# Reshaping a minibinder for a bacterial L,D-transpeptidase domain

The starting design is an 83-residue minibinder that rests its second and third helices and its C-terminal tail on the target, a bacterial protein containing an L,D-transpeptidase catalytic domain.

Starting binder: DHSSSSESKEEKRQRKQMKEMFKQMLKSFKKYREDQLENGELYGASSDSSSASASVELLLRFFYFFLKIIENMREMMNNYPRF

Target: MDALAYINNILNQDDIYAGQVLVIPPLDLVVPTPDPDKVVNKLILVVLDEQKVYVYGNGELLKEFVVSSGTSKHPTVTGTYQIYVKLEWTTMSGPGYYLENVPHTMYFFKGYGLHGTYWHNNFGTPMSHGCVNLSLPDAETLYDWAEVGTTVRIVQSRDDL

Here is the predicted structure of the unmutated complex.
């Protein structure tokens, strides 16, 4: 059973009622979405115009890192996300690139993640194709603290908070 | 017996990575459930909220999180890491 069939089976458990009710989008009412302004236990705040990551535990600033996010051609996407998978080592490949042994990778949205970066040292300058690039030691520190489900909030400026 | 498969080496690597990510999700899901049940006794057992209502909320959180993982994994197959 593929993932789409599994999801469809779950949605179909929202039972049979009048046909006109099925046209109303009940999915907006069934699964509550977390408030992005709510203080969370673990927060990774990315501030793009500063090229910095701020790490909060229960609202208290614990650490900050200098990072490199996406260039204007390949921007890091703003929003509120959650780490959905952590990989101590991974291969990142696609058209025109093949990067083996990328360490301490934390994906939060599609192919966007935070990770250790061995191919440049220009932290503080936008350099990536959209991921948040950390130095090797900073990535290890963040990886050891972060969990699957940790909130990643990405803003262009502190004014957007 | 490679002659029976038309799958490329990269497709096999992606499939193996997807299996490993799913295993990590299941481990995380079990741990998250256990932590919520234990913390629920510390936080929710002394409050007036019903245990049936609390269990439904936890189940919805688990399904929501699971669905997000599935969607992101599917998008990873169609989109590439943004290194």
């Amino acid at each position: 059973m593929d993932a789409l069939a599994y999801i469809n089976n779950i949605l179909n458990q929202d039972d049979i009622y009048a046909g006109q009710v099925l046209v109303i989008p009940p999915l907006d009412l069934v699964v509550p979405t977390p408030d992005p302004d709510k203080v969370v236990n673990k927060l990774i705040l990315v501030v793009l115009d500063e090229q910095k990551v701020y790490v909060y535990g229960n609202g208290e600033l614990l650490k900050e890192f200098v990072v490199s996010s996406g260039t204007s051609k390949h921007p890091t996407v703003t929003g509120t996300y959650q780490i959905y998978v952590k990989l101590e080592w991974t291969t990142m490949s696609g058209p025109g690139y093949y990067l083996e042994n990328v360490p301490h990778t934390m994906y939060f949205f599609k192919g966007y993640g935070l990770h250790g970066t061995y191919w440049h040292n220009n932290f503080g300058t936008p350099m990536s194709h959209g991921c948040v690039n950390l130095s090797l030691p900073d990535a290890e520190t963040l990886y050891d603290w972060a969990e699957v489900g940790t909130t990643v909030r990405i803003v262009q400026s502190r004014d957007d908070l | 017996d490679h002659s029976s498969s038309s799958e490329s080496k990269e497709e096999k690597r992606q499939r193996k990575q997807m299996k490993e990510m799913f295993k990590q999700m299941l481990k995380s899901f079990k741990k998250y459930r256990e932590d919520q049940l234990e913390n629920g006794e510390l936080y929710g057992a002394s409050s007036d909220s019903s245990s049936a209502s609390a269990s439904v909320e936890l189940l919805l959180r688990f399904f929501y999180f699971f669905l997000k993982i599935i969607e992101n994994m599917r998008e990873m197959m169609n989109n590439y890491p943004r290194f």

The helices lie across target strand residues including Tyr84, Val85 and Val148, while the tail pairs its backbone with the target's His129 to Cys131. All structures and binding changes here come from computer prediction, not measurement.

Each mutant is built from the parent, the best design so far, and compared with it. Residues are the binder's unless assigned to the target.

## Mutant 1

Problem: Is this binder improved by Met21Trp, Asn72Tyr, Glu75Ala and Phe83Ser?

Solution: It appears not; predicted binding worsens greatly, with no reliable pose. In the parent, Met21 touches target Val85, Asn72 and Glu75 meet target Lys110, and Phe83 nestles among target Tyr97, Leu99, Trp119 and His129. Serine probably leaves that pocket underfilled, though any of the replacements could contribute.

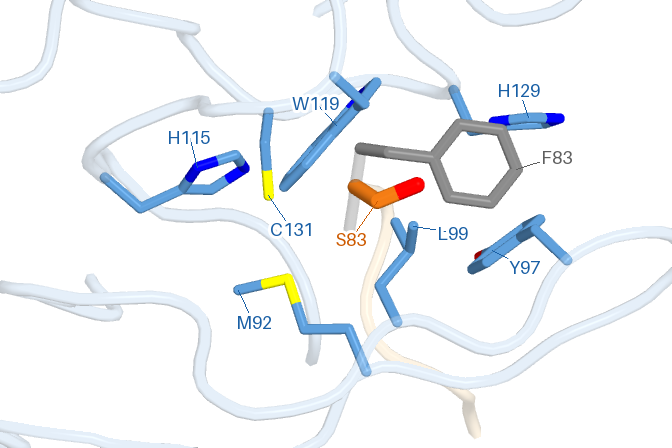
Phe83Ser near target Tyr97, Leu99 and Trp119, with the old side chain gray, the new one orange and target residues blue. Only one of the repeated predictions is pictured each time, with dashes for its possible hydrogen bonds; the text follows the consensus of the predictions, so the two can differ.

## Mutant 2

Problem: Is binding increased, decreased or unchanged by Glu10Asp and Arg82Lys?

Solution: Essentially unchanged, by prediction, so the parent stays. The shorter Asp10 loses a hydrogen bond to target Ser93. Lys82 keeps arginine's backbone bonds to target Gly111 and His129 to Cys131, and its long side chain likewise lies against target Tyr112.

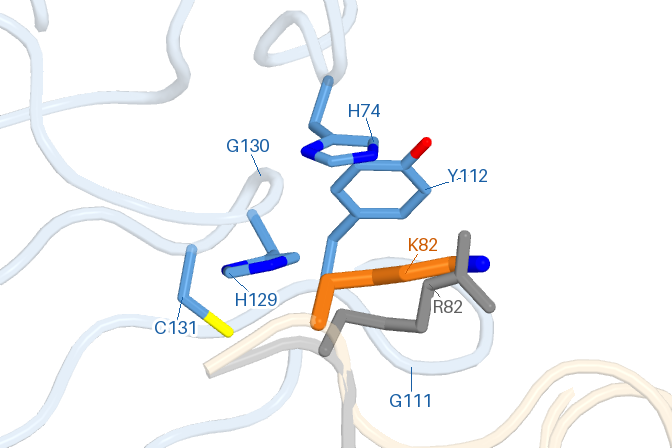
Arg82Lys beside target Gly111, Tyr112 and His129 to Cys131.

## Mutant 3

Problem: What is the verdict on Arg82Tyr with Phe83Ser?

Solution: Strongly detrimental in the model, which cannot place the binder with confidence. A rigid ring may crowd the tail's backbone pairing at 82, while serine again removes most of the pocket-filling side chain at 83.

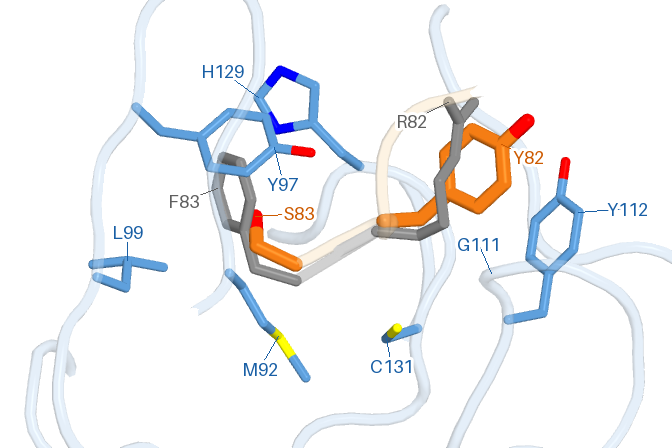
Arg82Tyr and Phe83Ser near target Tyr97, Tyr112 and His129.

## Mutant 4

Problem: What happens to affinity when Lys9Pro, Gln17Asn, Phe66Tyr and Pro81Asp are introduced?

Solution: Predicted affinity rises sharply, and this mutant becomes the parent. Gln17 only grazed target Thr90, whereas Asn17 hydrogen-bonds to target Ser93. Tyr66 gains packing against target Ile10 and Leu11. Asp81 retains proline's contacts with target Met92 and Tyr97, and hydrogen-bonds to target Tyr107, which proline's side chain cannot do. Position 9 has no lasting contact either way.

The pose also shifts, bringing Met25 onto target Leu87 and Tyr107 and breaking Lys68's bond to target Gln82. No single replacement can take the credit.

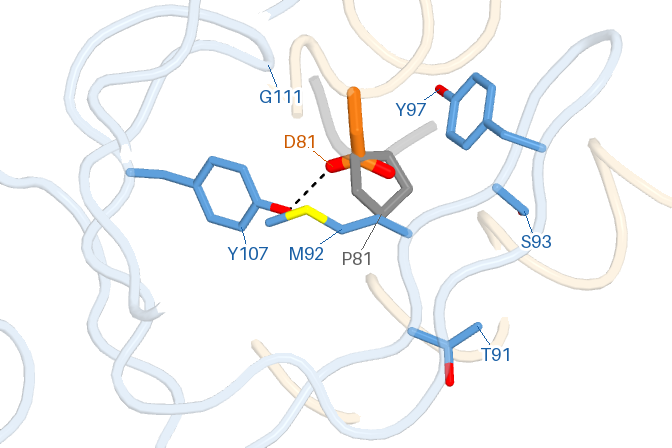
Pro81Asp among target Met92, Ser93, Tyr97 and Tyr107.

## Mutant 5

Problem: Does binding drop with Ser28Asn and Met76Ala?

Solution: Yes, predicted binding drops steeply, and no dependable pose remains. The parent's Ser28 hydrogen-bonds to the backbone of target Lys86, where a larger residue may not fit. Alanine probably cannot reproduce Met76's packing against target Tyr107, Lys110 and Gly111.

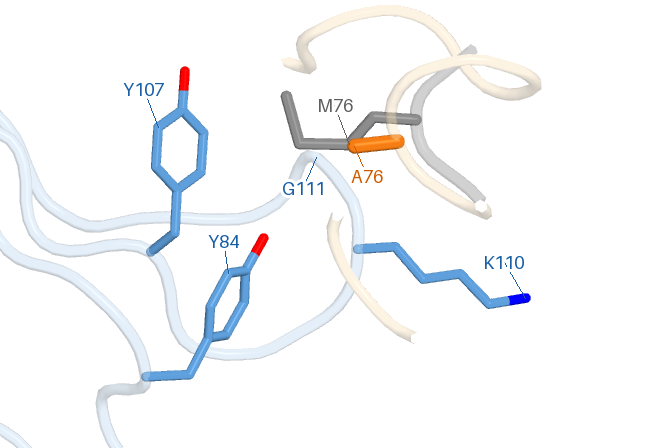
Met76Ala near target Tyr107, Lys110 and Gly111.

## Mutant 6

Problem: Is the parent improved by Asp35Arg and Ser55Leu?

Solution: It appears not; modelled binding is much worse and the pose uncertain. One replacement reverses a charge on the second helix, and the other adds hydrophobic bulk to the third. Neither original residue touches the target consistently, so the contacts do not explain this.

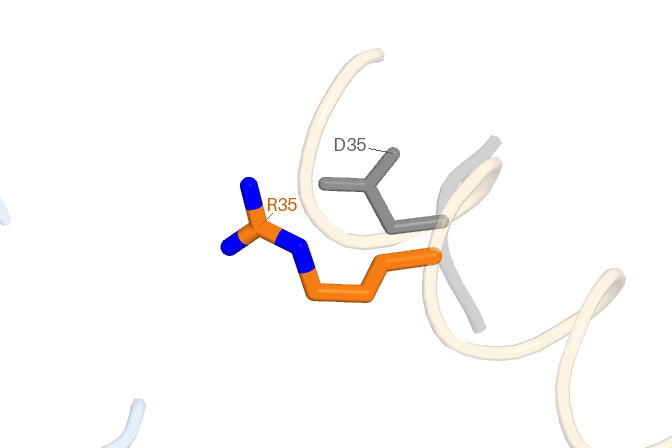
Asp35Arg laid onto the parent's pose, with no target residue close enough to draw.

## Mutant 7

Problem: How would you classify the effect of Lys23Arg, Arg33Tyr, Phe65Met and Arg82Asn on binding?

Solution: Greatly decreased, by prediction, with no trustworthy pose. Lys23 and Arg33 have little or no target contact in the parent. Phe65, however, covers target Gln82, Tyr84, Val148 and Gly149, and methionine lacks its flat face. Asn82 may also be too short to pack as arginine and lysine do.

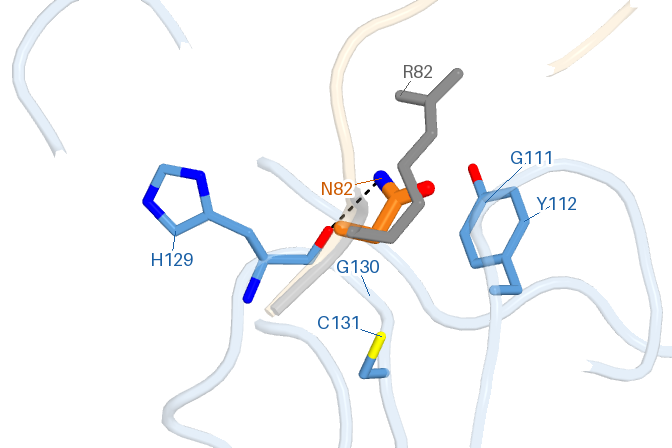
Arg82Asn beside target Tyr112, His129 and Gly130.

## Mutant 8

Problem: What is the verdict on Ser28Asn with Glu41Leu?

Solution: Severely detrimental in the prediction, again without a settled pose. Glu41 has no regular target contact. Asn28 now appears in two failures with different partners, suggesting that the site beside the target's Lys86 backbone prefers the smaller serine.

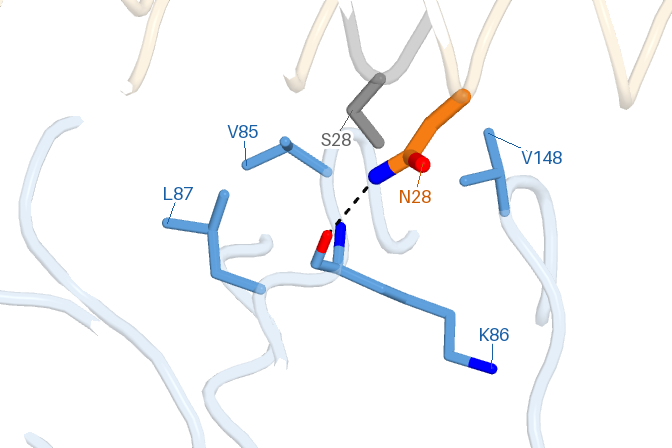
Ser28Asn near target Val85, Lys86 and Leu87.

## Mutant 9

Problem: What happens to affinity with Leu60Gln and Tyr64Glu?

Solution: Computed affinity falls sharply, and the binder's placement becomes unreliable. In the parent's third helix, Leu60 rests on target Pro32 and Tyr64 on target Thr33 and Pro34. An amide and a carboxylate are probably poor partners for this proline-rich loop.

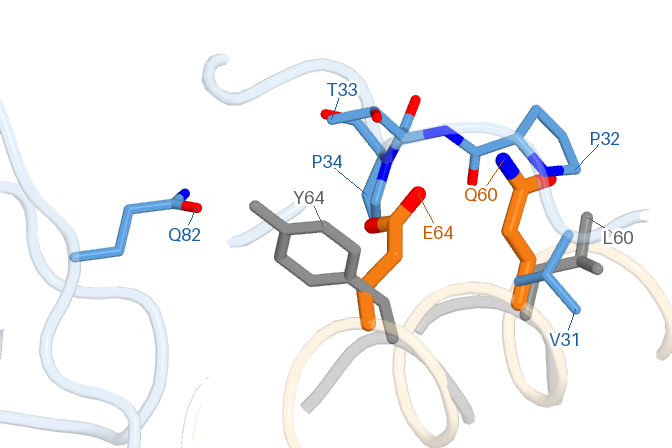
Leu60Gln and Tyr64Glu laid onto the parent's pose, near target Val31 to Pro34.

## Mutant 10

Problem: Judge the Ser28Leu, Phe83Trp mutant: does binding drop?

Solution: Yes, the model predicts a large drop and finds no convincing pose. Leucine has no hydroxyl to offer the backbone of target Lys86 and, like asparagine, is bigger than serine. Tryptophan may overfill the pocket that holds Phe83. Either could suffice.

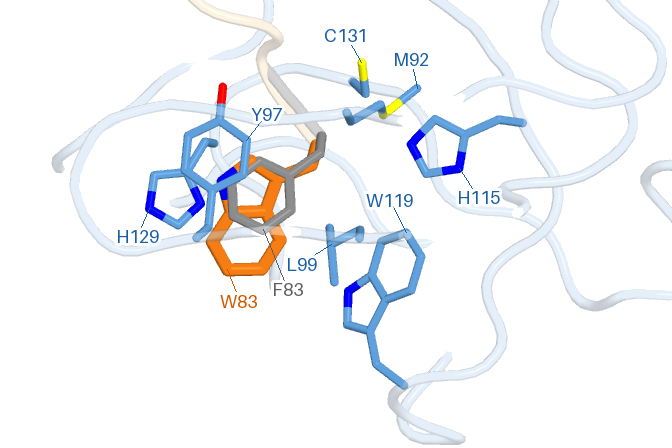
Phe83Trp among target Tyr97, Leu99, Trp119 and His129.

## Mutant 11

Problem: Is the parent improved by Phe22Leu and Asn72His?

Solution: It appears so; predicted binding improves, and both replacements carry forward. Asn72 touched target Tyr84 and bonded to the backbone of target Lys110. His72 hydrogen-bonds to target Tyr84 and the Gly111 backbone, and also packs against target Tyr107. A polar ring plausibly suits this tyrosine-lined site because it can both bond and pack.

Position 22 has no steady contact before or after. Elsewhere, Phe63 gains target Pro25, while Tyr66 loses target Leu11.

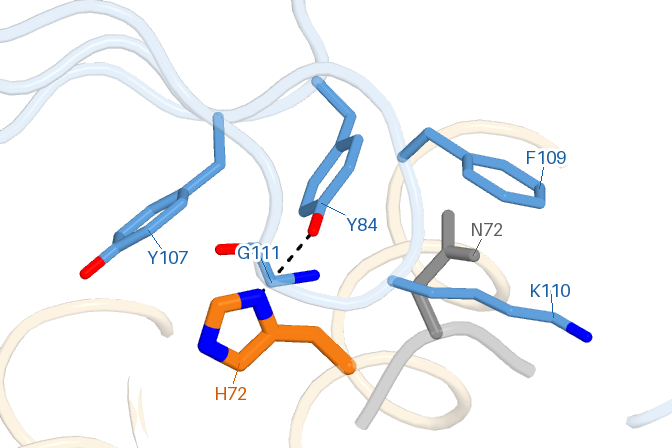
Asn72His among target Tyr84, Tyr107, Lys110 and Gly111.

## Mutant 12

Problem: Is binding increased, decreased or unchanged by Gln14His, Lys68Val, Ile70Gln and Arg74Met?

Solution: Decreased, according to the model, so none is kept. His14 preserves glutamine's bond to target Ser93 and adds one to its backbone. Val68 keeps target Tyr84 and adds Phe109. But Gln70 gives up isoleucine's hydrophobic contact with target Leu22, and Met74 loses a faint touch on target Ile24. The Met25 contact with target Leu87 and the Ser28 bond to target Lys86 also disappear. The losses seem to outweigh the gains.

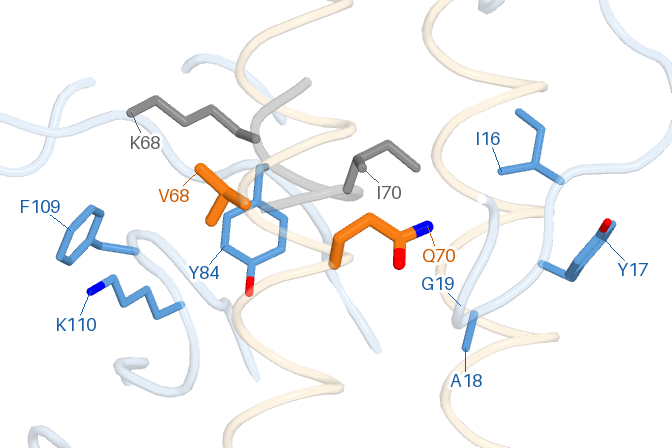
Lys68Val and Ile70Gln with target Ile16, Tyr84 and Phe109.

## Mutant 13

Problem: What is the verdict on Tyr32His, Glu71Gly, Tyr80Met and Phe83Leu?

Solution: Highly detrimental, as modelled, with no clear pose. Every altered position touches the target in the parent: Tyr32 at target Val148, Glu71 at target Lys110, Tyr80 at target Gly94 and Pro95, and Phe83 in its pocket. Glycine may also loosen the third helix. The blame cannot be divided.

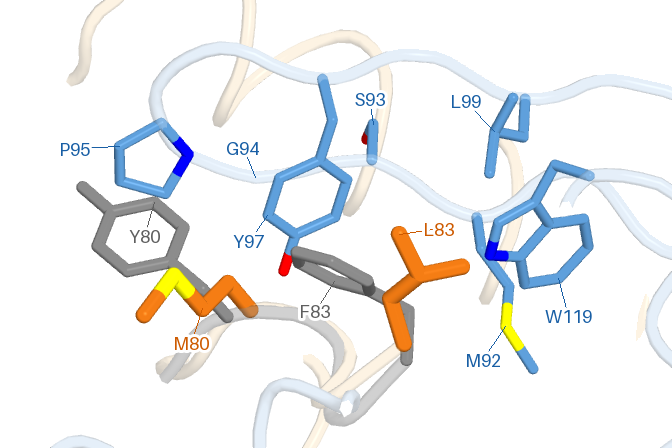
Tyr80Met and Phe83Leu near target Gly94, Pro95, Tyr97 and Trp119.

## Mutant 14

Problem: What happens to affinity with Gln14His and Phe83Pro?

Solution: Predicted affinity rises, giving a new parent. His14 again adds a bond to the backbone of target Ser93, and again Glu10 engages target Pro95 and Gly96 while Asn17 bonds to target Thr91. Pro83 touches the same pocket residues as phenylalanine and gains a backbone bond to target His129, although Arg82 loses its own.

Proline's compact ring may suit the aromatic walls while stiffening the tail. Still, the replacements are not tested separately, and His14 also appears in the unfavorable Mutant 12.

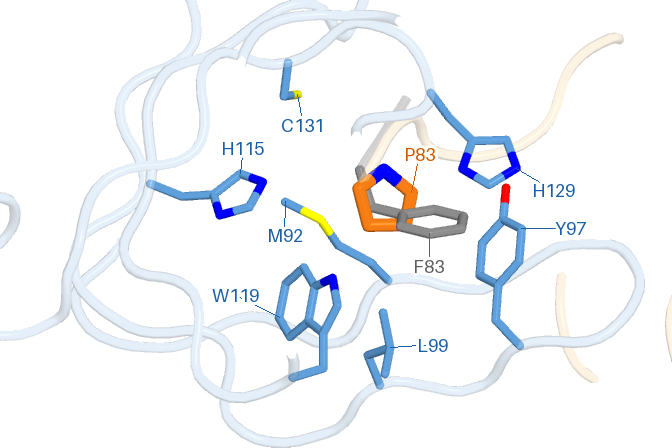
Phe83Pro among target Met92, Tyr97, Trp119 and His129.

## Mutant 15

Problem: Does binding drop with Ile69Met and His72Asn?

Solution: Yes, computed binding drops heavily, and the pose shifts. Position 69 merely brushes target Tyr84 in both forms. Asn72 returns to the backbone of target Lys110, surrendering histidine's bonds to target Tyr84 and Gly111 and its packing on target Tyr107. Glu10 and His14 lose contacts too. Together with Mutant 11, this points toward histidine at 72, though neither mutant isolates it.

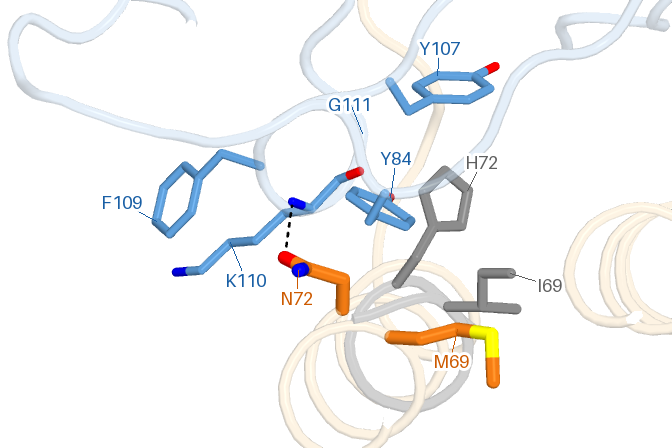
Ile69Met and His72Asn near target Tyr84, Tyr107 and Lys110.

## Mutant 16

Problem: Is the parent improved by Met25Leu, Leu26Thr, Tyr64Thr and Pro83His?

Solution: It appears not; predicted binding worsens. Leu25 keeps target Val85 but no longer reaches target Tyr107. Thr26 loses target Ile16, and Thr64 loses target Val31, Thr33 and Pro34. His83 still occupies the pocket but lacks proline's extra backbone bond. The shorter helix side chains probably leave too much target surface uncovered.

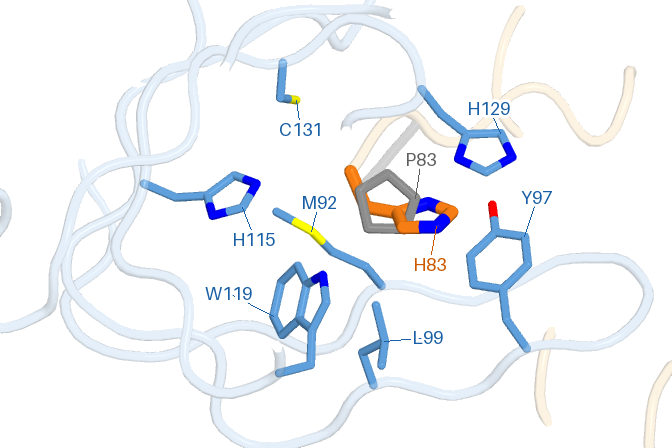
Pro83His among target Tyr97, Leu99, Trp119 and His129.

## What this target wants from a binder

The best design is Mutant 14, predicted with a confident interface to bind far better than the start. It carries Lys9Pro, Gln14His, Gln17Asn, Phe22Leu, Phe66Tyr, Asn72His, Pro81Asp and Phe83Pro.

Final binder: DHSSSSESPEEKRHRKNMKEMLKQMLKSFKKYREDQLENGELYGASSDSSSASASVELLLRFFYFYLKIIEHMREMMNNYDRP

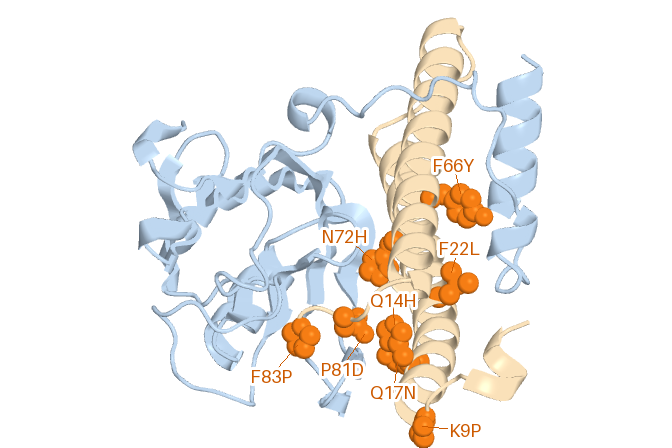
The final complex, with the target pale blue, the binder pale orange and side chains that differ from the start as orange spheres.

Because replacements come in groups, the preferences at individual positions are inferences. In the tail, the predictions favor Asp81 beside target Met92 and Ser93, a long basic residue at 82 with its backbone paired to the target, and a modest ring at 83, where proline and phenylalanine both serve.

On the second helix, they favor hydrogen-bonding residues at 14 and 17 facing target Ser93, hydrophobic reach at 25 and 26, and a small serine at 28. On the third, they favor histidine at 72 beside target Tyr84 and Tyr107, and broad hydrophobic or aromatic side chains at 60, 63 to 66, and 76.

The predictions argue against enlarging Ser28, putting serine at 83, and shrinking the packing residues or making them polar. Even positions with no target contact deserve caution, since changing them can undo the modelled pose.